How does a small protein grip a stretch of β-sheet where greasy side chains lie right beside charged ones? Covering the former frees water, but burying the latter without a partner costs energy. That is the problem at this site on a bacterial limonene-1,2-epoxide hydrolase domain-containing protein.

The target: MNPIQVAETFFACWNHNRIDEALAMLADDVLYDNVPLPDIVGREGVADFHRGFGIGTDFLLDWKITHIAAADNVVLNERIDIFRHRDGGEISLPVMGTITVEDGRITVWRDYFDLGDFERQLAVIRGGQGGQDS

Our starting minibinder, 73 residues long: MKVFVKKLSSGAYFLRFEKDGKIVALVLVSPDGKNMFLFYVEDNKVKSLDVDVEEGSFEEALEIAKEILEKLR

Modelled complex:
């Protein structure tokens, strides 16, 4: 697969809740860099981060690629990342990122987003339900 | 070079720069306009840059981003 196909397949795995398949596309020592947050190194760290956030349990994903291009083995991508909570709310987060592909595996996964926007939307979900008391 | 601008609900701006139909940069400008982060292409490699914007406006950030990217031709 070319680098763009690797990135597209990777996000499709997340979107279909095939988390083990997505993790298998990462290098053992992948750098996972959510730029507003501390770096995470290693496939197990990526798994723990997403599990700890409730991906696949509290949240299902719909990370929509809106624009994508490659420069050599690095994929620039623009997305709208939707996180759908099991109790009815959702987060809609614009993200820009890079994916570095080496030997058919993702070695760097870098995402930049507005952390304040993410935290504000998450607080709405955790502070209330899609339904209301009246 | 074409620039596409999306204002986010937070007040931040998402910029996409294209040359000949291909993305050459993605930029996020903070809501107060005082910071922006770029992923950009130089010599067929992707690089990143974190920029402080002194006056803190979208218009200034956009002009700085254009200046940075024009030097990379």
């Amino acid at each position: 697969m070319n680098p763009i196909q690797v990135a597209e397949t990777f996000f499709a795995c997340w979107n279909h809740n095939r988390i083990d398949e997505a993790l298998a596309m990462l290098a053992d020592d992948v750098l996972y860099d959510n730029v507003p947050l501390p770096d995470i190194v290693g496939r197990e760290g990526v798994a723990d981060f997403h599990r700890g956030f409730g991906i696949g349990t509290d949240f299902l994903l719909d990370w929509k690629i809106t624009h994508i291009a490659a420069a050599d083995n690095v994929v620039l991508n623009e997305r709208i990342d939707i996180f759908r909570h099991r109790d009815g709310g959702e987060i809609s987060l614009p993200v820009m990122g890079t994916i570095t592909v080496e030997d058919g595996r993702i070695t760097v996964w870098r995402d930049y987003f507005d952390l304040g926007d993410f935290e504000r939307q998450l607080a709405v979900i955790r502070g209330g339900q899609g339904g209301q008391d009246s | 070079m074409k620039v596409f601008v999306k204002k986010l609900s937070s007040g931040a701006y998402f910029l996409r720069f294209e040359k000949d139909g291909k993305i050459v940069a993605l930029v996020l400008v903070s809501p107060d306009g005082k910071n922006m982060f770029l992923f950009y292409v130089e010599d067929n490699k992707v690089k990143s840059l974190d920029v402080d914007v002194e006056e803190g406006s979208f218009e200034e950030a956009l002009e700085i981003a254009k200046e940075i990217l024009e030097k990379l031709r």

Every complex here is modelled and every outcome predicted, not measured. Each round edits the binder and compares it with the parent, the best design so far; only improvements carry forward.

Problem: Binder S9 and A12 graze target D117 and D114, respectively, while F39, on strand 4, covers target L76, M96, G97, T98, R110 and Y112. Would you expect S9->E, A12->E and F39->P to loosen the hold?

Solution: Yes, the predicted hold loosens greatly, and no reliable pose emerges. Acids placed near acids could be responsible, as could the proline; this round cannot separate them.

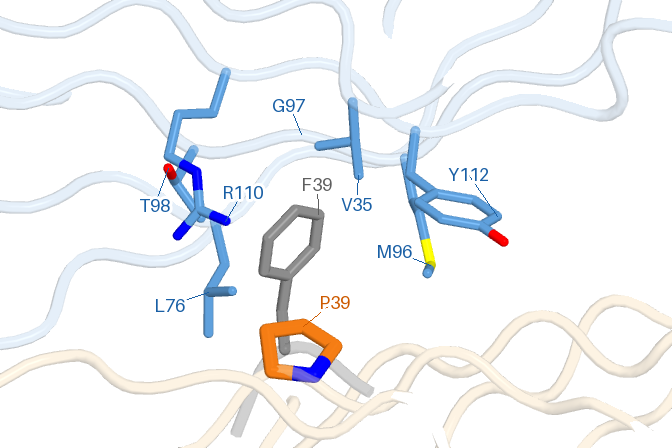
F39->P laid onto the parent's pose, with the old side chain gray, the new orange, and target residues including M96 and Y112 blue. The close-ups each come from a single predicted structure, whose polar contacts are dashed; some don't hold up in repeat predictions, and the text doesn't count them.

Problem: Binder F14, L26 and F37, on strands 2, 3 and 4, all meet target M96. Would ordering F14->T, L26->V and F37->K give us a better binder?

Solution: No, a far worse one is predicted, with no dependable placement. Stripping so much hydrophobic surface from around one methionine is the likely cost.

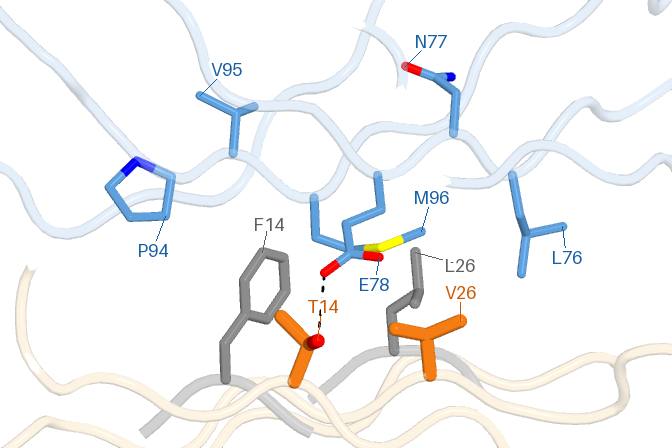
L26->V and F14->T beside target L76, E78, P94 and M96.

Problem: Besides that methionine, binder F14 touches target E78, P94 and V95. Could F14->V, again with L26->V and F37->K, weaken the interaction?

Solution: Yes, it is predicted to weaken severely, and the pose is again uncertain. Valine is greasier than threonine, but evidently cannot rescue this combination.

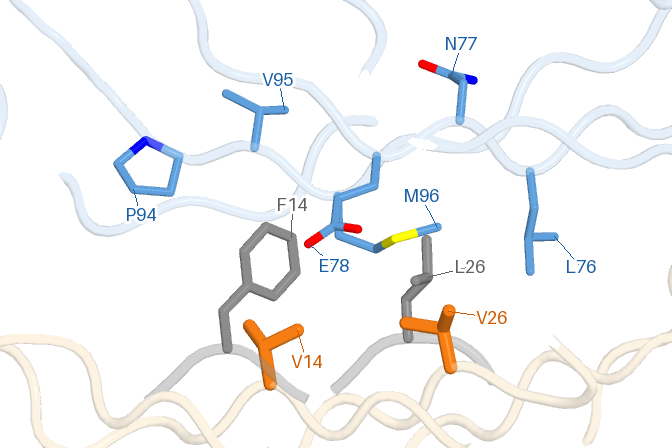
L26->V and F14->V beside target E78, V95 and M96.

Problem: On strand 2, binder R16 hydrogen-bonds to target H67 and forms a salt bridge with target E78; binder F39 lies over the target's L76 patch. Would you expect R16->A and F39->D to loosen the hold?

Solution: Yes, the computed hold is far looser, with no trustworthy pose. Alanine cannot make arginine's polar contacts, and aspartate probably sits badly on a greasy patch.

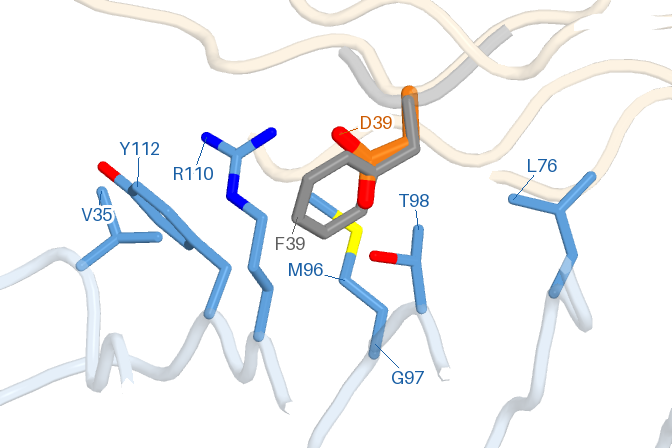
F39->D laid onto the parent's pose, near target L76, M96 and R110.

Problem: Binder I23, on strand 3, rests against target H67, I68 and A69; binder F14 covers target P94, and binder N35 brushes target Y112. Would ordering F14->L, I23->D and N35->L give us a better binder?

Solution: No, the prediction is much worse, and the binder finds no settled position. Losing a ring and charging a hydrophobic contact are both plausible causes.

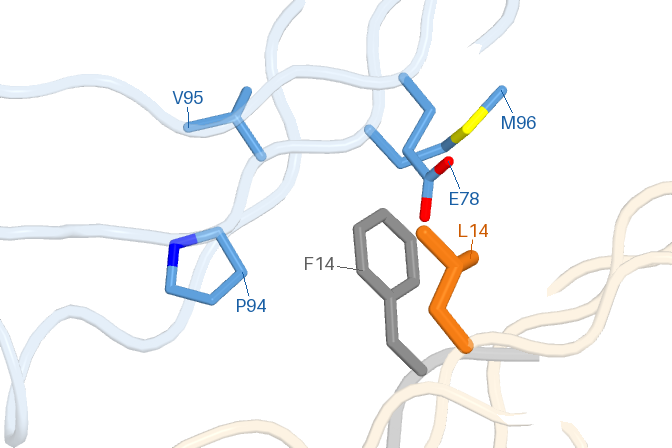
F14->L beside target E78, P94, V95 and M96.

Problem: On strand 3, binder K22 just reaches target A70, and binder V27 skims target M96. Could K22->W and V27->F weaken the interaction?

Solution: Yes, predicted binding falls sharply. With no credible pose, contacts cannot explain this; the added bulk may disturb the binder's own fold.

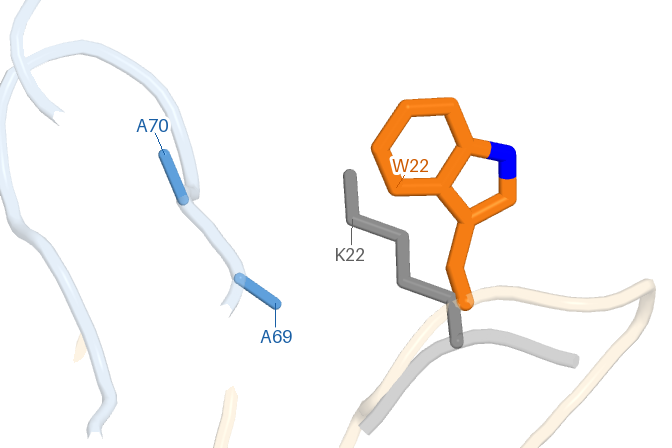
K22->W near target A69 and A70.

Problem: Binder F37 lies against target V35, M96 and Y112, while binder D50, on strand 5, makes no lasting contact. Would you expect F37->K and D50->E to loosen the hold?

Solution: Yes, the modelled hold loosens. Binder K37 keeps only target Y112, and binder F14 and L26 lose target E78. New hydrogen bonds from binder S9 and S10 to target R120 and D114 apparently do not repay the lost packing.

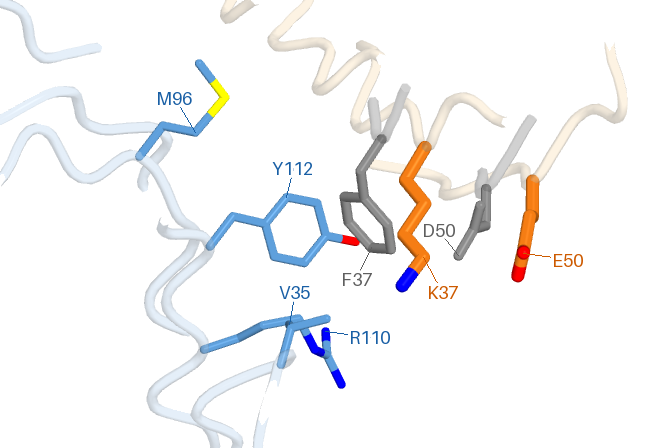
F37->K and D50->E with target V35, M96, R110 and Y112.

Problem: Binder F14 spans target E78 and P94 through M96, whereas binder K22 and loop residue N44 only skirt target A70 through D72. Would ordering F14->N, K22->L and N44->K give us a better binder?

Solution: No, a worse one is expected. Binder N14 scarcely reaches target E78 and P94, and the other two positions stay peripheral, making the missing ring the likeliest cause.

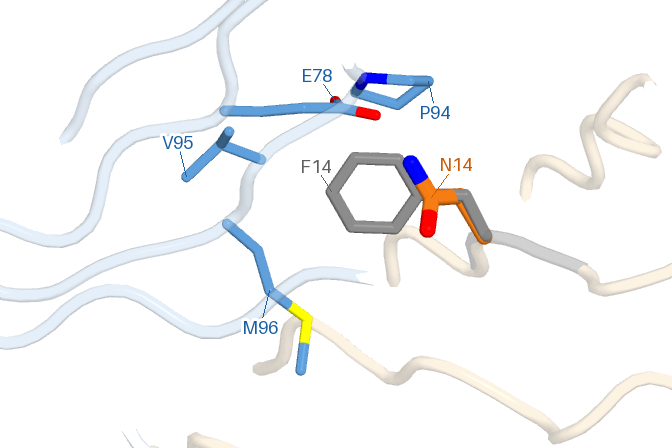
F14->N beside target E78, P94, V95 and M96.

Problem: Binder K6, on strand 1, grazes target I80, and binder F14 sits on the target's P94 patch. Could K6->E and F14->Y weaken the interaction?

Solution: Yes, it is predicted to weaken. Binder Y14 keeps the ring's contacts and adds hydrogen bonds to the backbone of target R79 and V95, while binder E6 makes no steady contact. The contacts do not explain the loss; burying a hydroxyl or reversing a charge might.

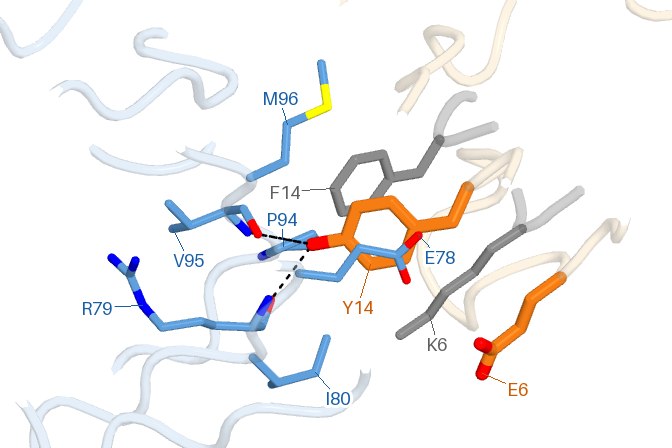
F14->Y and K6->E with target R79, I80 and V95.

Problem: Along strand 3, binder I23 meets target H67 through A69; binder L26 meets target L76 through E78 and M96; binder L28 meets target M96, Y112 and F113. Would you expect I23->M, L26->E and L28->F to loosen the hold?

Solution: Yes, the predicted hold loosens drastically, leaving no convincing pose. A glutamate buried beside target E78 is a natural suspect, though nothing isolates it.

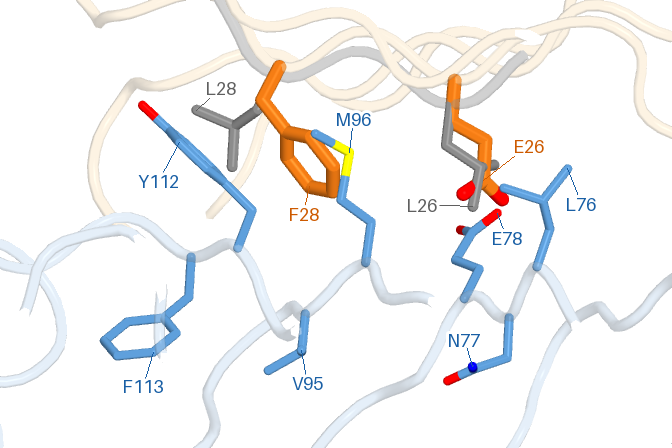
L28->F and L26->E laid onto the parent's pose, near target E78, M96 and F113.

Problem: Binder S9 brushes target D117, while binder L26 and F37 share target M96. Would ordering S9->K, L26->V and F37->Y give us a better binder?

Solution: No, it computes as far worse, without a reliable placement. Lysine might suit the nearby aspartate, but shortening the leucine or adding a hydroxyl to the ring may spoil the packing.

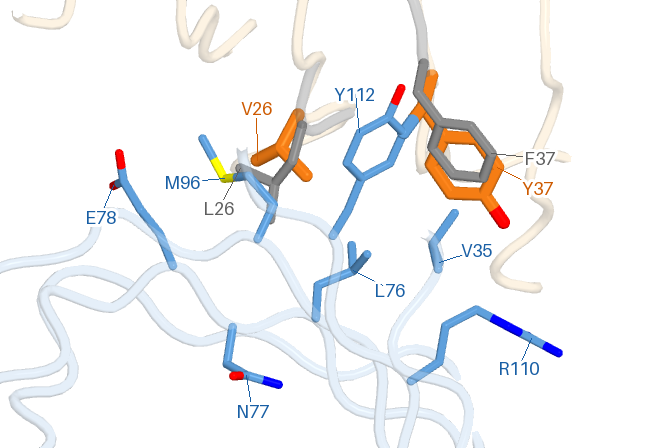
L26->V and F37->Y with target V35, L76, M96 and Y112.

Problem: Binder S10, in a loop, hydrogen-bonds to target D114; binder I23 and F39 cover the target's A69 and L76 patches. Could S10->N, I23->W and F39->L weaken the interaction?

Solution: Yes, a large weakening is predicted, with no clear pose. A disturbed hydrogen bond, a crowded tryptophan or altered packing could each contribute. The starting design remains the parent.

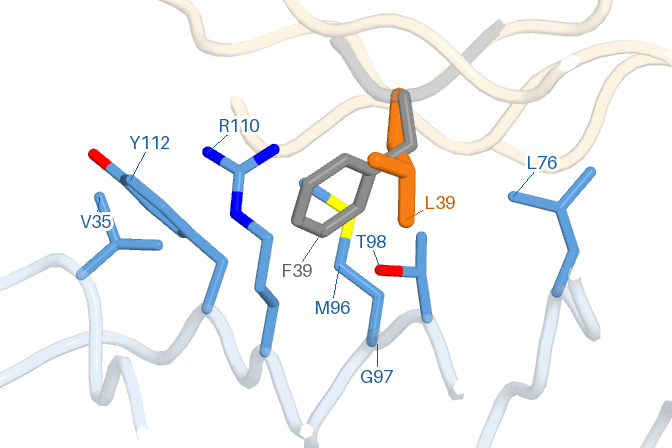
F39->L laid onto the parent's pose, near target L76, T98 and Y112.

Problem: On strand 4, binder F37 and F39 both press on target M96 and Y112. Would you expect F37->H and F39->P to loosen the hold?

Solution: No, the predicted hold tightens greatly, and this becomes the parent. Binder H37 touches target V35 and Y112, binder P39 touches target M96, T98 and Y112, and binder S9 gains a hydrogen bond to target D117. Binder F14 and L26 lose target E78. The more compact rings may let the sheets seat better, but neither edit alone can claim the credit.

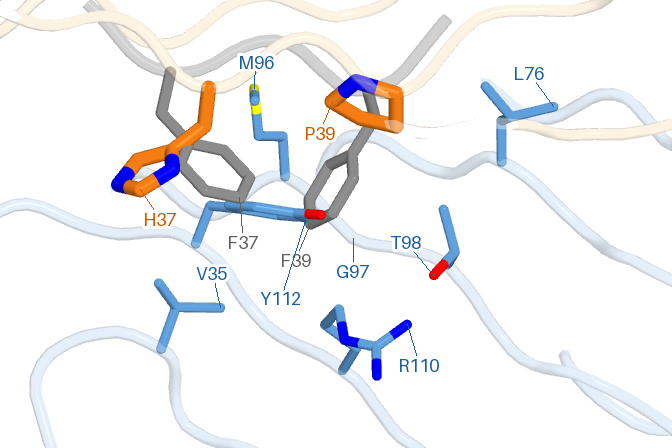
F39->P and F37->H with target V35, M96, T98 and Y112.

Problem: Binder S9 now hydrogen-bonds to target D117, and binder A12 grazes target D114. Would ordering S9->E and A12->E give us a better binder?

Solution: No, a far worse one is predicted, with no dependable pose. Repulsion from the target's aspartates is the likely reason, and this pair could account for the first round's result without blaming proline.

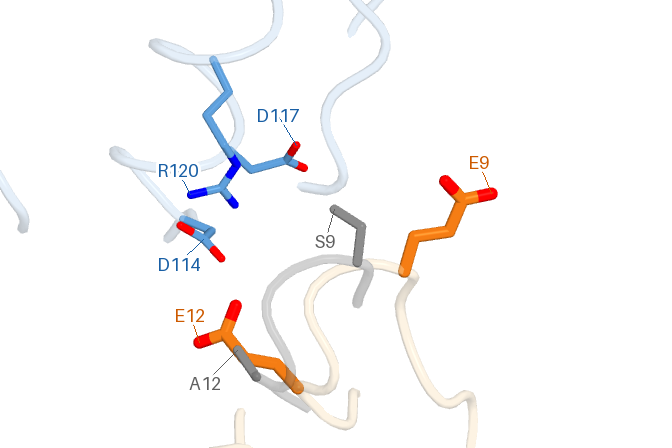
S9->E and A12->E near target D114, D117 and R120.

Problem: Binder L28 rests on target M96, Y112 and F113; binder N35, on strand 4, and E54, in a loop, make no steady contact. Could L28->F, N35->K and E54->P weaken the interaction?

Solution: Unlikely; it is predicted to strengthen, and all three edits join the parent. Binder F28 keeps leucine's partners and adds target D114, while binder K35 and P54 stay uninvolved. Binder F14 and P39 regain target E78 and L76, respectively, though binder S9 and I23 lose contacts. The ring plausibly fills space better, but the other edits may contribute.

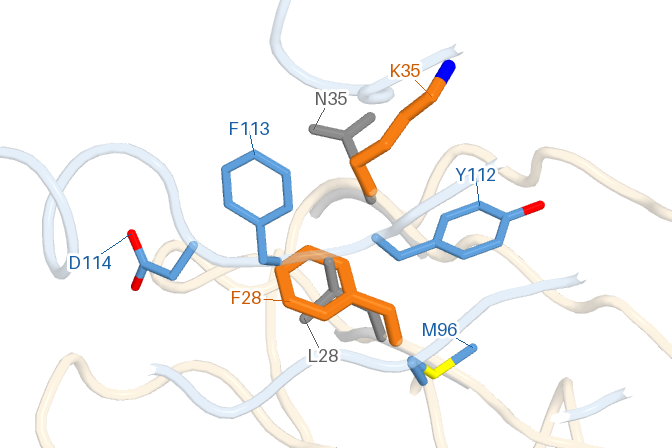
L28->F and N35->K with target M96, Y112, F113 and D114.

Problem: Binder S9 and A12 lightly touch target D117 and D114, and binder N44 skims target A71 and D72. Would you expect S9->E, A12->E and N44->G to loosen the hold?

Solution: Yes, the computed hold is far looser, and no firm pose remains. The glutamate pair has now fared badly in three settings, which again suggests charge repulsion.

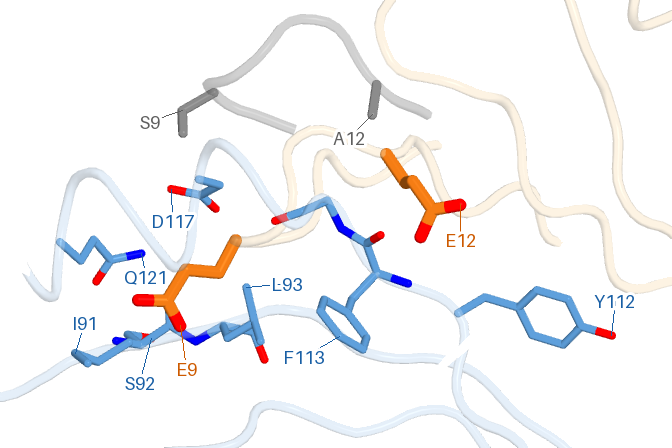
S9->E and A12->E laid onto the parent's pose, near target D114 and D117.

The best design overall carries L28->F, N35->K, F37->H, F39->P and E54->P, and is predicted to bind far better than the start, with a confidently modelled interface.

Its sequence: MKVFVKKLSSGAYFLRFEKDGKIVALVFVSPDGKKMHLPYVEDNKVKSLDVDVPEGSFEEALEIAKEILEKLR

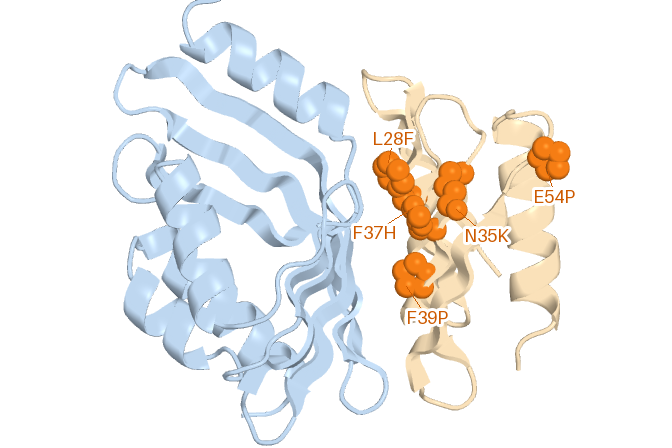
The whole final complex, with the target pale blue, the binder pale orange, and side chains that differ from the start as orange spheres.

So what does this target want? The predictions favor hydrophobic cover around its M96, supplied by binder F14, L26 and F28, with the compact pair H37 and P39 against target Y112. Binder L8, I23, V41 and V46 add aliphatic packing at the edges, while binder S10 and R16 hydrogen-bond to target D114 and H67.

They argue most clearly against paired acids at binder positions 9 and 12, near target D114 and D117. More tentatively, since edits came in groups, they disfavor shrinking binder positions 14 and 26, adding bulk at 22 and 27, and putting a charge at 23, 26, 37 or 39. A snug fit appears to count for more here than extra hydrogen bonds.